# Changing a minibinder against ribonuclease P protein

The target is the ribonuclease P protein component from Actinomycetes.

Target sequence: MLPAAHRMRDGDAFRTTIRYGAKAVQSDLVVHLSDASTPTDTTSVGFVVSKAVGNAVVRNRVKRRLRHAVVAPLSDLSTGHRLVIRALATSADSTYSQLEQEIAAGLGKAHEKLRR

Starting binder: DPVRSAAREAIRLERAYMEEQDRNEDPGGEPSPRQRRLLRQLPRAFFPLLAAEASRGDSGGRVSLPTRLLAALLLDLLREARAARRRARRRRRR

Backbone model:
Amino acid sequence: MLPAAHRMRDGDAFRTTIRYGAKAVQSDLVVHLSDASTPTDTTSVGFVVSKAVGNAVVRNRVKRRLRHAVVAPLSDLSTGHRLVIRALATSADSTYSQLEQEIAAGLGKAHEKLRR
Amino acid sequence: DPVRSAAREAIRLERAYMEEQDRNEDPGGEPSPRQRRLLRQLPRAFFPLLAAEASRGDSGGRVSLPTRLLAALLLDLLREARAARRRARRRRRR
Repeated sequence: MLPAAHRMRDGDAFRTTIRYGAKAVQSDLVVHLSDASTPTDTTSVGFVVSKAVGNAVVRNRVKRRLRHAVVAPLSDLSTGHRLVIRALATSADSTYSQLEQEIAAGLGKAHEKLRR
Repeated sequence: DPVRSAAREAIRLERAYMEEQDRNEDPGGEPSPRQRRLLRQLPRAFFPLLAAEASRGDSGGRVSLPTRLLAALLLDLLREARAARRRARRRRRR
């Protein structure tokens, strides 16, 4: 479980990031990235794993794997962002390396879009 | 940069752990011998990372997001490994 300081606790921040943030679609997931509302060094991360991915056991496994896979890509990102990773149905069959590579690639593309 | 170097090592070990888990045909079972070795190494990489973060920050003591995530995930892995060992022991007791 992510520490409370890094979880999205506000449903509006979650929905705003998905709706209005920069978006990068990958094979097994979608990256949504926006600037945080405050100019702090706090970044927040949220995950969407819908019922399309599988049953509760499968969804919990995918969510756990995404929590681990985000760390390396996130360490290269500057502070002050809101990040949402949305799992696509095929993510249940992805390897850990695929998920990490896709997050890194998606984050790079979304970050580039955000800076335009 | 001592923080970035320490974080890189912790991330490398965590990645190796998760990659090994992909090879495990029993996802709810005990960690493999290699995963157990990695679990012993992770705290050793993590505490220098915390020390480096604390030396960089002022009295606010703010630890970067990747470091806080690594800490939470390390605890999660340790809890999971302990639970898996307890389940295995119960199956083996008379």

All structures and outcomes here are computed rather than measured, so real binding may differ.

## E19D

Should we expect E19D to leave binding intact, or change it? The prediction is a change for the worse relative to the template, meaning the best design so far, which here is the starting binder.

E19, on the binder's first helix, hydrogen bonds to the target's S97. Aspartate is one carbon shorter but keeps both the charge and the bond, so the contacts don't explain the loss.

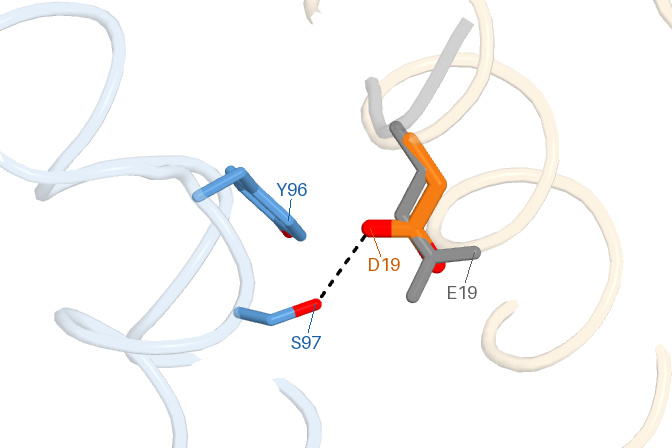
E19D beside the target's Y96 and S97, with the old side chain in gray, the new one in orange and target residues in blue. Here and below, any dashes link polar atoms that lie close in one sampled model; the discussion ignores those that don't recur across predictions.

## E19N

Where does the E19N mutant stand relative to the template? About level in predicted binding, so the template stays.

The neutral asparagine only grazes the target's Y96 and S97, and the hydrogen bond disappears. Since aspartate keeps that bond and fares worse, the bond alone seems not to decide the outcome.

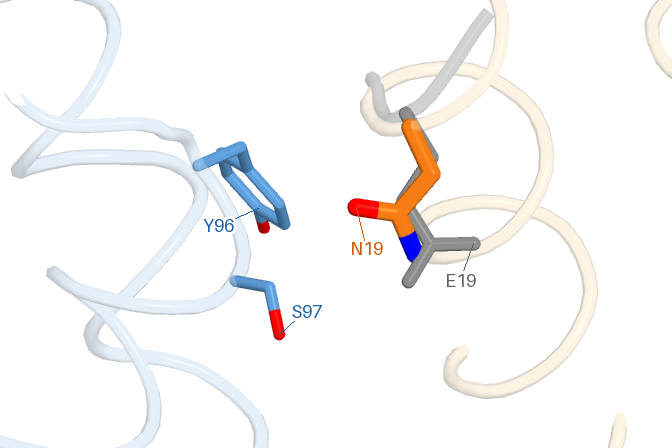
E19N with the target's Y96 and S97.

## E14L/M18F/D76A

Does E14L/M18F/D76A weaken the interaction? Yes, the predicted interaction is far weaker.

On the first helix, L14 still rests against the target's H68 but cannot hydrogen bond to it as glutamate does. F18 touches the same target residues as methionine: R65, H68 and Y96. On the third helix, alanine removes the salt bridge from the binder's D76 to the target's R64. Losing an acid beside this basic surface is a plausible cost, though the three changes can't be separated.

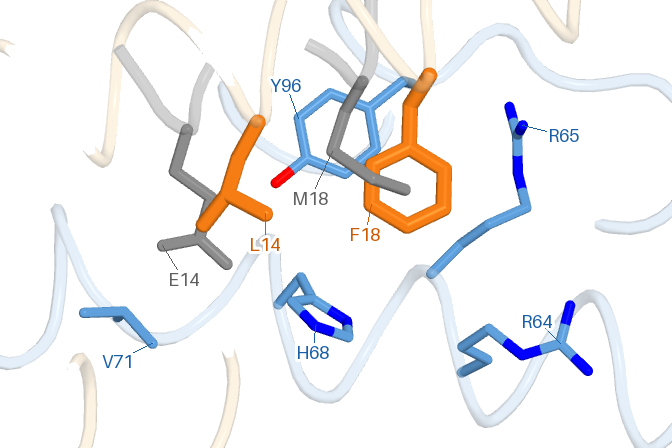
M18F and E14L among the target's R64, R65, H68, V71 and Y96.

## L73Y

Would we keep L73Y or drop it? Drop it, because predicted binding suffers.

L73, on the binder's third helix, lies against the target's R67 and H68. Tyrosine keeps those contacts, reaches V71 and hydrogen bonds to the backbone of R67. The extra contacts bring no benefit, perhaps because the ring is too bulky for the helices to sit together comfortably.

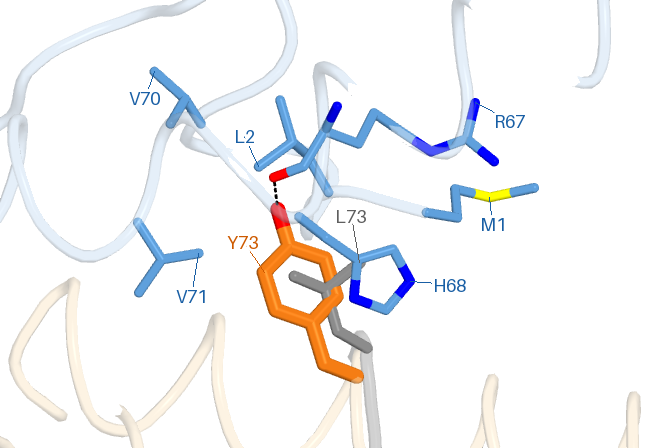
L73Y near the target's M1, L2, R67, H68, V70 and V71.

## L73A

Is L73A a gain or a loss for binding? A predicted gain, and this mutant becomes the template.

Alanine gives up leucine's contact with the target's R67 and only brushes H68. Meanwhile the binder's D76, about a turn away, gains a hydrogen bond to H68. A small side chain at 73 probably lets its neighbors settle better against the target helix, which would also fit the tyrosine result.

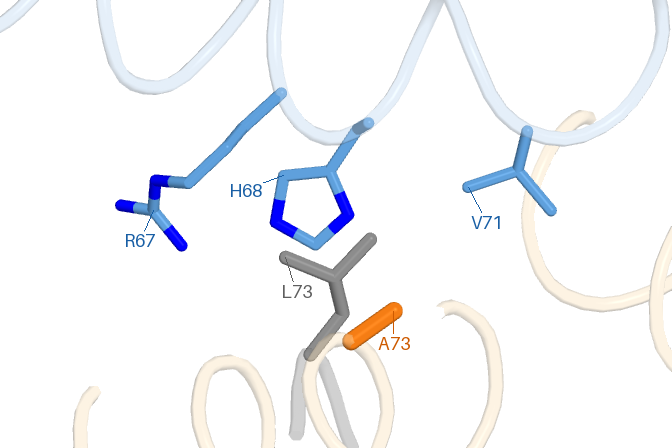
L73A with the target's R67, H68 and V71.

## A51R

Does the A51R mutant bind more tightly than the template? No, modeled binding is essentially unchanged, and A51 stays.

Position 51 is on the binder's second helix, where neither alanine nor arginine makes lasting contact with the target. That distance from the interface likely explains why a long, charged side chain matters so little.

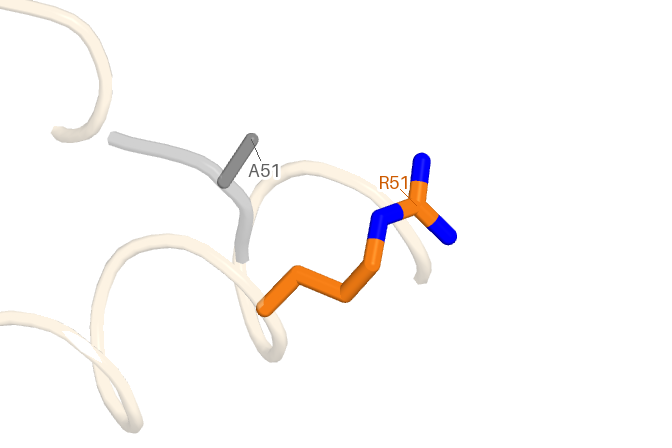
A51R, with no target residue close enough to draw.

## Q21M/L70F/E80Q

Will Q21M/L70F/E80Q leave binding intact? No, it is predicted to get worse.

Methionine at 21, on the first helix, loses glutamine's hydrogen bond to the target's R64. On the third helix, Q80 touches R64 but lacks the charge for glutamate's salt bridge, and F70 loses leucine's contact with the target's V71. Any of these losses could contribute.

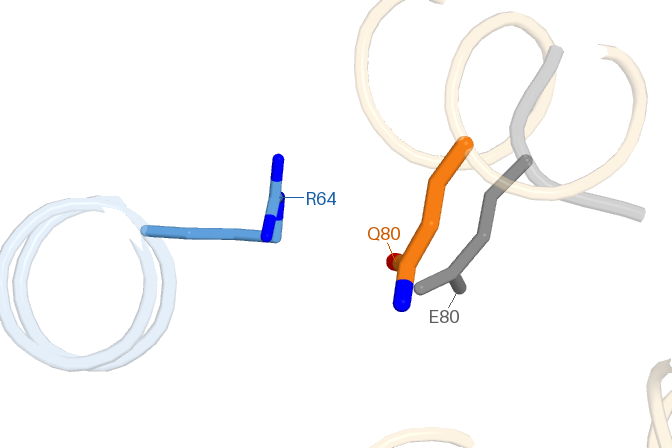
E80Q beside the target's R64.

## D76F

How does D76F compare with the template? It falls far behind in predicted binding.

The binder's D76 forms a salt bridge with the target's R64 and a hydrogen bond with H68. Phenylalanine still lies against R64 but can make neither bond, and the binder's E80 loses its own bridge to R64. This single change suggests that the site needs a polar partner, probably an acid, and that hydrophobic bulk is no substitute.

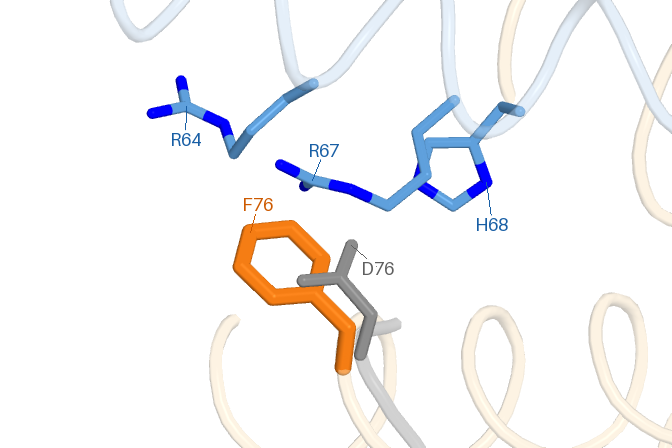
D76F facing the target's R64, R67 and H68.

## L13V/E14L/E19N

Does L13V/E14L/E19N weaken the interaction? No, it is expected to tighten, and all three changes join L73A in the template.

Position 13 has no lasting target contact with either side chain. L14 trades glutamate's hydrogen bond to the target's H68 for a nonpolar contact, and N19 this time keeps the bond to S97. The binder's R15 gains contact with Y96, while M18 leaves H68 and D76 loses its bridge to R64.

Leucine may suit the face of the histidine ring, but no change can take sole credit. E19N alone made little difference earlier, and E14L was part of a much poorer mutant, so context matters.

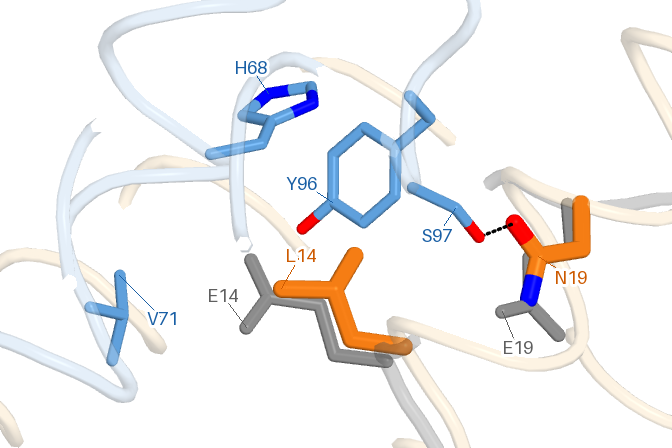
E14L and E19N with the target's H68, V71, Y96 and S97.

## N19Q

Is N19Q one to keep or drop? Either would do, as predicted binding hardly shifts. The template retains asparagine.

Glutamine offers the same amide on a longer arm and still hydrogen bonds to the target's S97. The position appears to accept either length when the side chain is neutral.

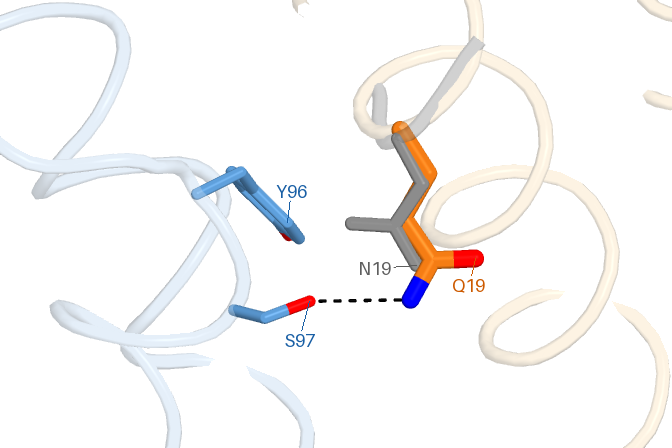
N19Q next to the target's Y96 and S97.

## L65W

Does L65W count as a gain or a loss? The prediction is a large loss.

L65, on the binder's third helix, nestles against the target's T43 and L74. Tryptophan keeps both and reaches H6. Over on the first helix, however, I11 loses the target's V71, R15 loses Y96 and N19 loses its bond to S97. The large ring may act as a wedge that shifts the whole binder.

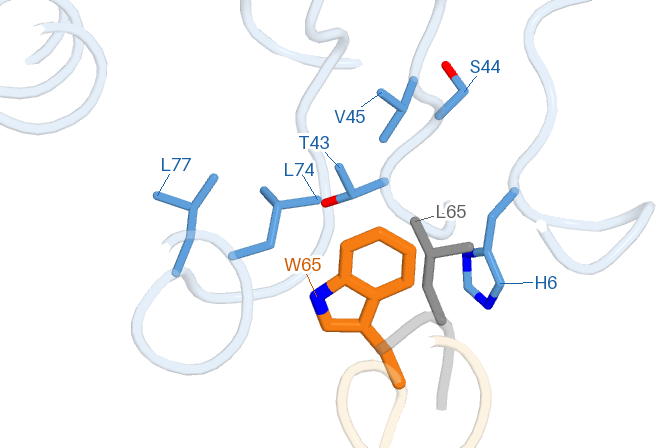
L65W among the target's H6, T43, S44, V45, L74 and L77.

## L14W/P66I/L70Y

Does L14W/P66I/L70Y bind more tightly than the template? No, its computed binding is much weaker.

W14 stays against the target's H68 and adds a hydrogen bond to Y96, though the binder's R15 loses contact with that tyrosine. I66 touches the target's S75 just as proline does. Y70 loses V71, as phenylalanine did at this position. Aromatic rings may fit poorly at 70, but both mutants carry other changes.

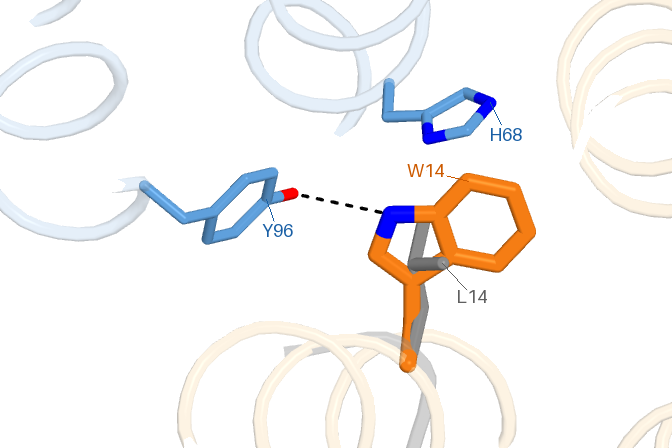
L14W with the target's H68 and Y96.

## A73Q

Should A73Q leave binding intact, or change it? It should change it greatly for the worse, according to the prediction.

In the current template, A73 sits against the target's H68. Glutamine hydrogen bonds to both R67 and H68, which looks attractive. But the binder's I11 loses the target's V71 and A72, and R15 loses Y96. As with tyrosine, the local bonds seem unable to pay for a larger side chain between the helices.

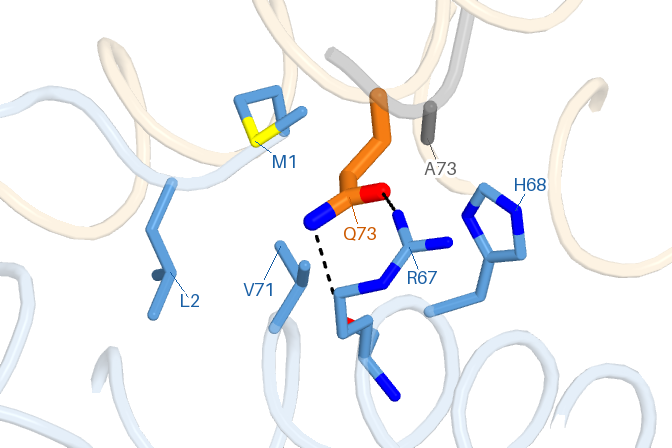
A73Q near the target's M1, L2, R67, H68 and V71.

## L70I/A73V/L77A

Where does L70I/A73V/L77A stand against the template? Far behind it in modeled binding.

All three changes lie on the third helix. I70 only grazes the target's V71, and A77 nearly loses the contact leucine makes with H68, while V73 still touches H68. Thinner hydrophobic contact could be responsible. So could isoleucine and valine themselves, since they branch close to the backbone and suit helices less well than leucine and alanine.

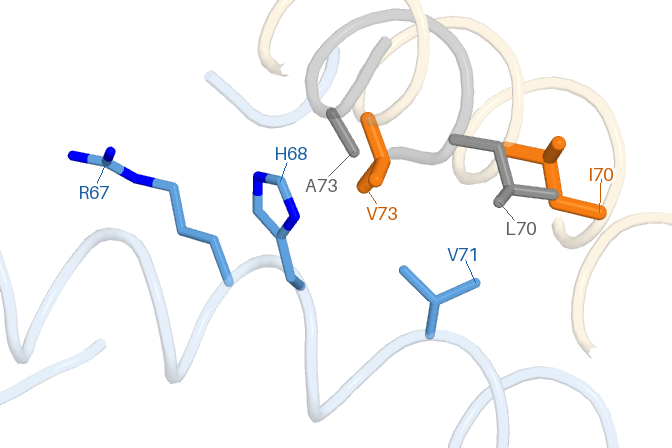
A73V and L70I with the target's R67, H68 and V71.

## M18F/P66W/A73G

Does M18F/P66W/A73G weaken the interaction? Yes, and the predicted drop is large.

M18 here touches only the target's Y96, whereas F18 also spreads across R64, R65 and H68. W66 keeps the contact with S75. G73 hardly reaches H68, and the binder's D76 loses its hydrogen bond to H68 while regaining the bridge to R64. Glycine may loosen the helix, or the new rings may crowd the interface. This mutant can't distinguish the two.

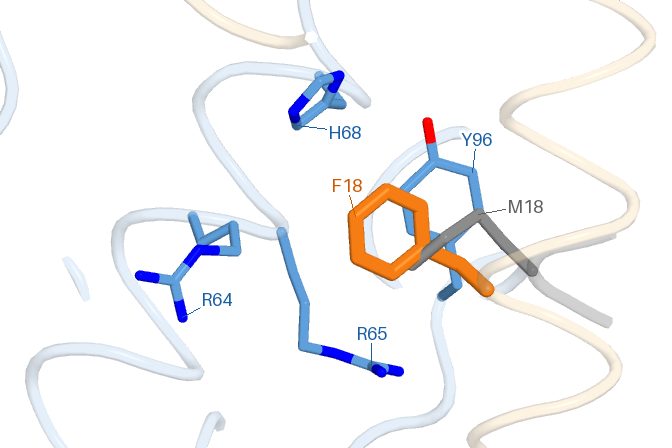
M18F among the target's R64, R65, H68 and Y96.

## Q21N/P27F/L70I

Would we keep or drop Q21N/P27F/L70I? Drop it, since expected binding suffers badly.

N21 loses glutamine's faint contact with the target's R65. F27, in a binder loop, leans on the target's R61, which proline only skims, and I70 keeps contact with V71. The binder's R15 loses Y96, but these modest shifts don't explain so large a drop.

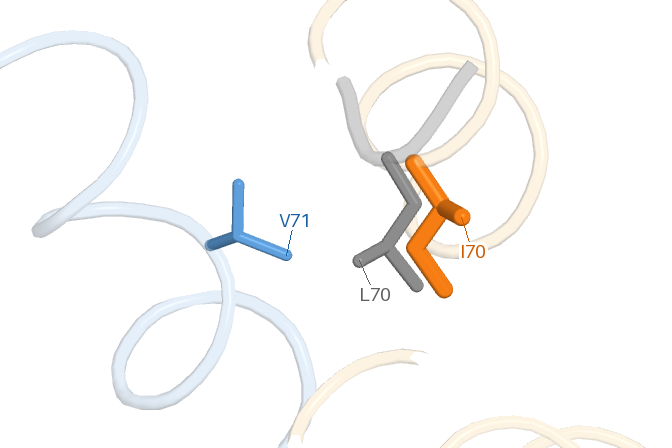
L70I beside the target's V71.

## What this target wants from a binder

The best design carries L13V/E14L/E19N/L73A. It is predicted to bind far better than the starting binder, with a confidently modeled interface.

Final binder: DPVRSAAREAIRVLRAYMNEQDRNEDPGGEPSPRQRRLLRQLPRAFFPLLAAEASRGDSGGRVSLPTRLLAAALLDLLREARAARRRARRRRRR

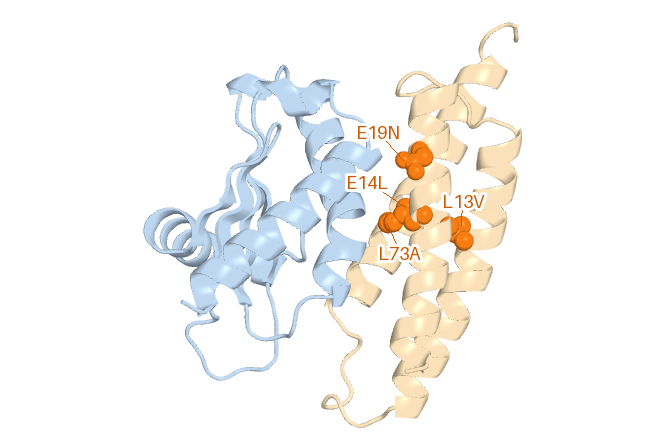
The final complex, with the target in pale blue, the binder in pale orange and the side chains that differ from the start as orange spheres.

The predictions favor a binder whose first and third helices lay nonpolar side chains along the target helix bearing H68 and V71. The binder's L14, A73 and L77 surround H68, while I11, L69 and L70 cover V71. Further along, L65 meets the target's T43 and L74, and P66 meets S75. Position 73 does best with alanine, the only change that improves predicted binding by itself.

Around that core, the predictions favor complementary charges. The binder's D76 hydrogen bonds to H68 and, in the final model, forms a salt bridge with R67. D22 pairs with the target's R65, R15 with E100, and R4 with the target's own D76. The binder's R15 and M18 also rest against Y96, and either asparagine or glutamine serves at 19, opposite S97.

The changes to avoid are larger side chains at 73, tryptophan at 65, a hydrophobic replacement for the binder's D76, and aspartate at 19. Replacing L70 or putting phenylalanine at 18 also looks unpromising, though those changes appear only in combinations. Against this target, the predictions favor side chains that let both helices stay seated over those that merely add local contacts.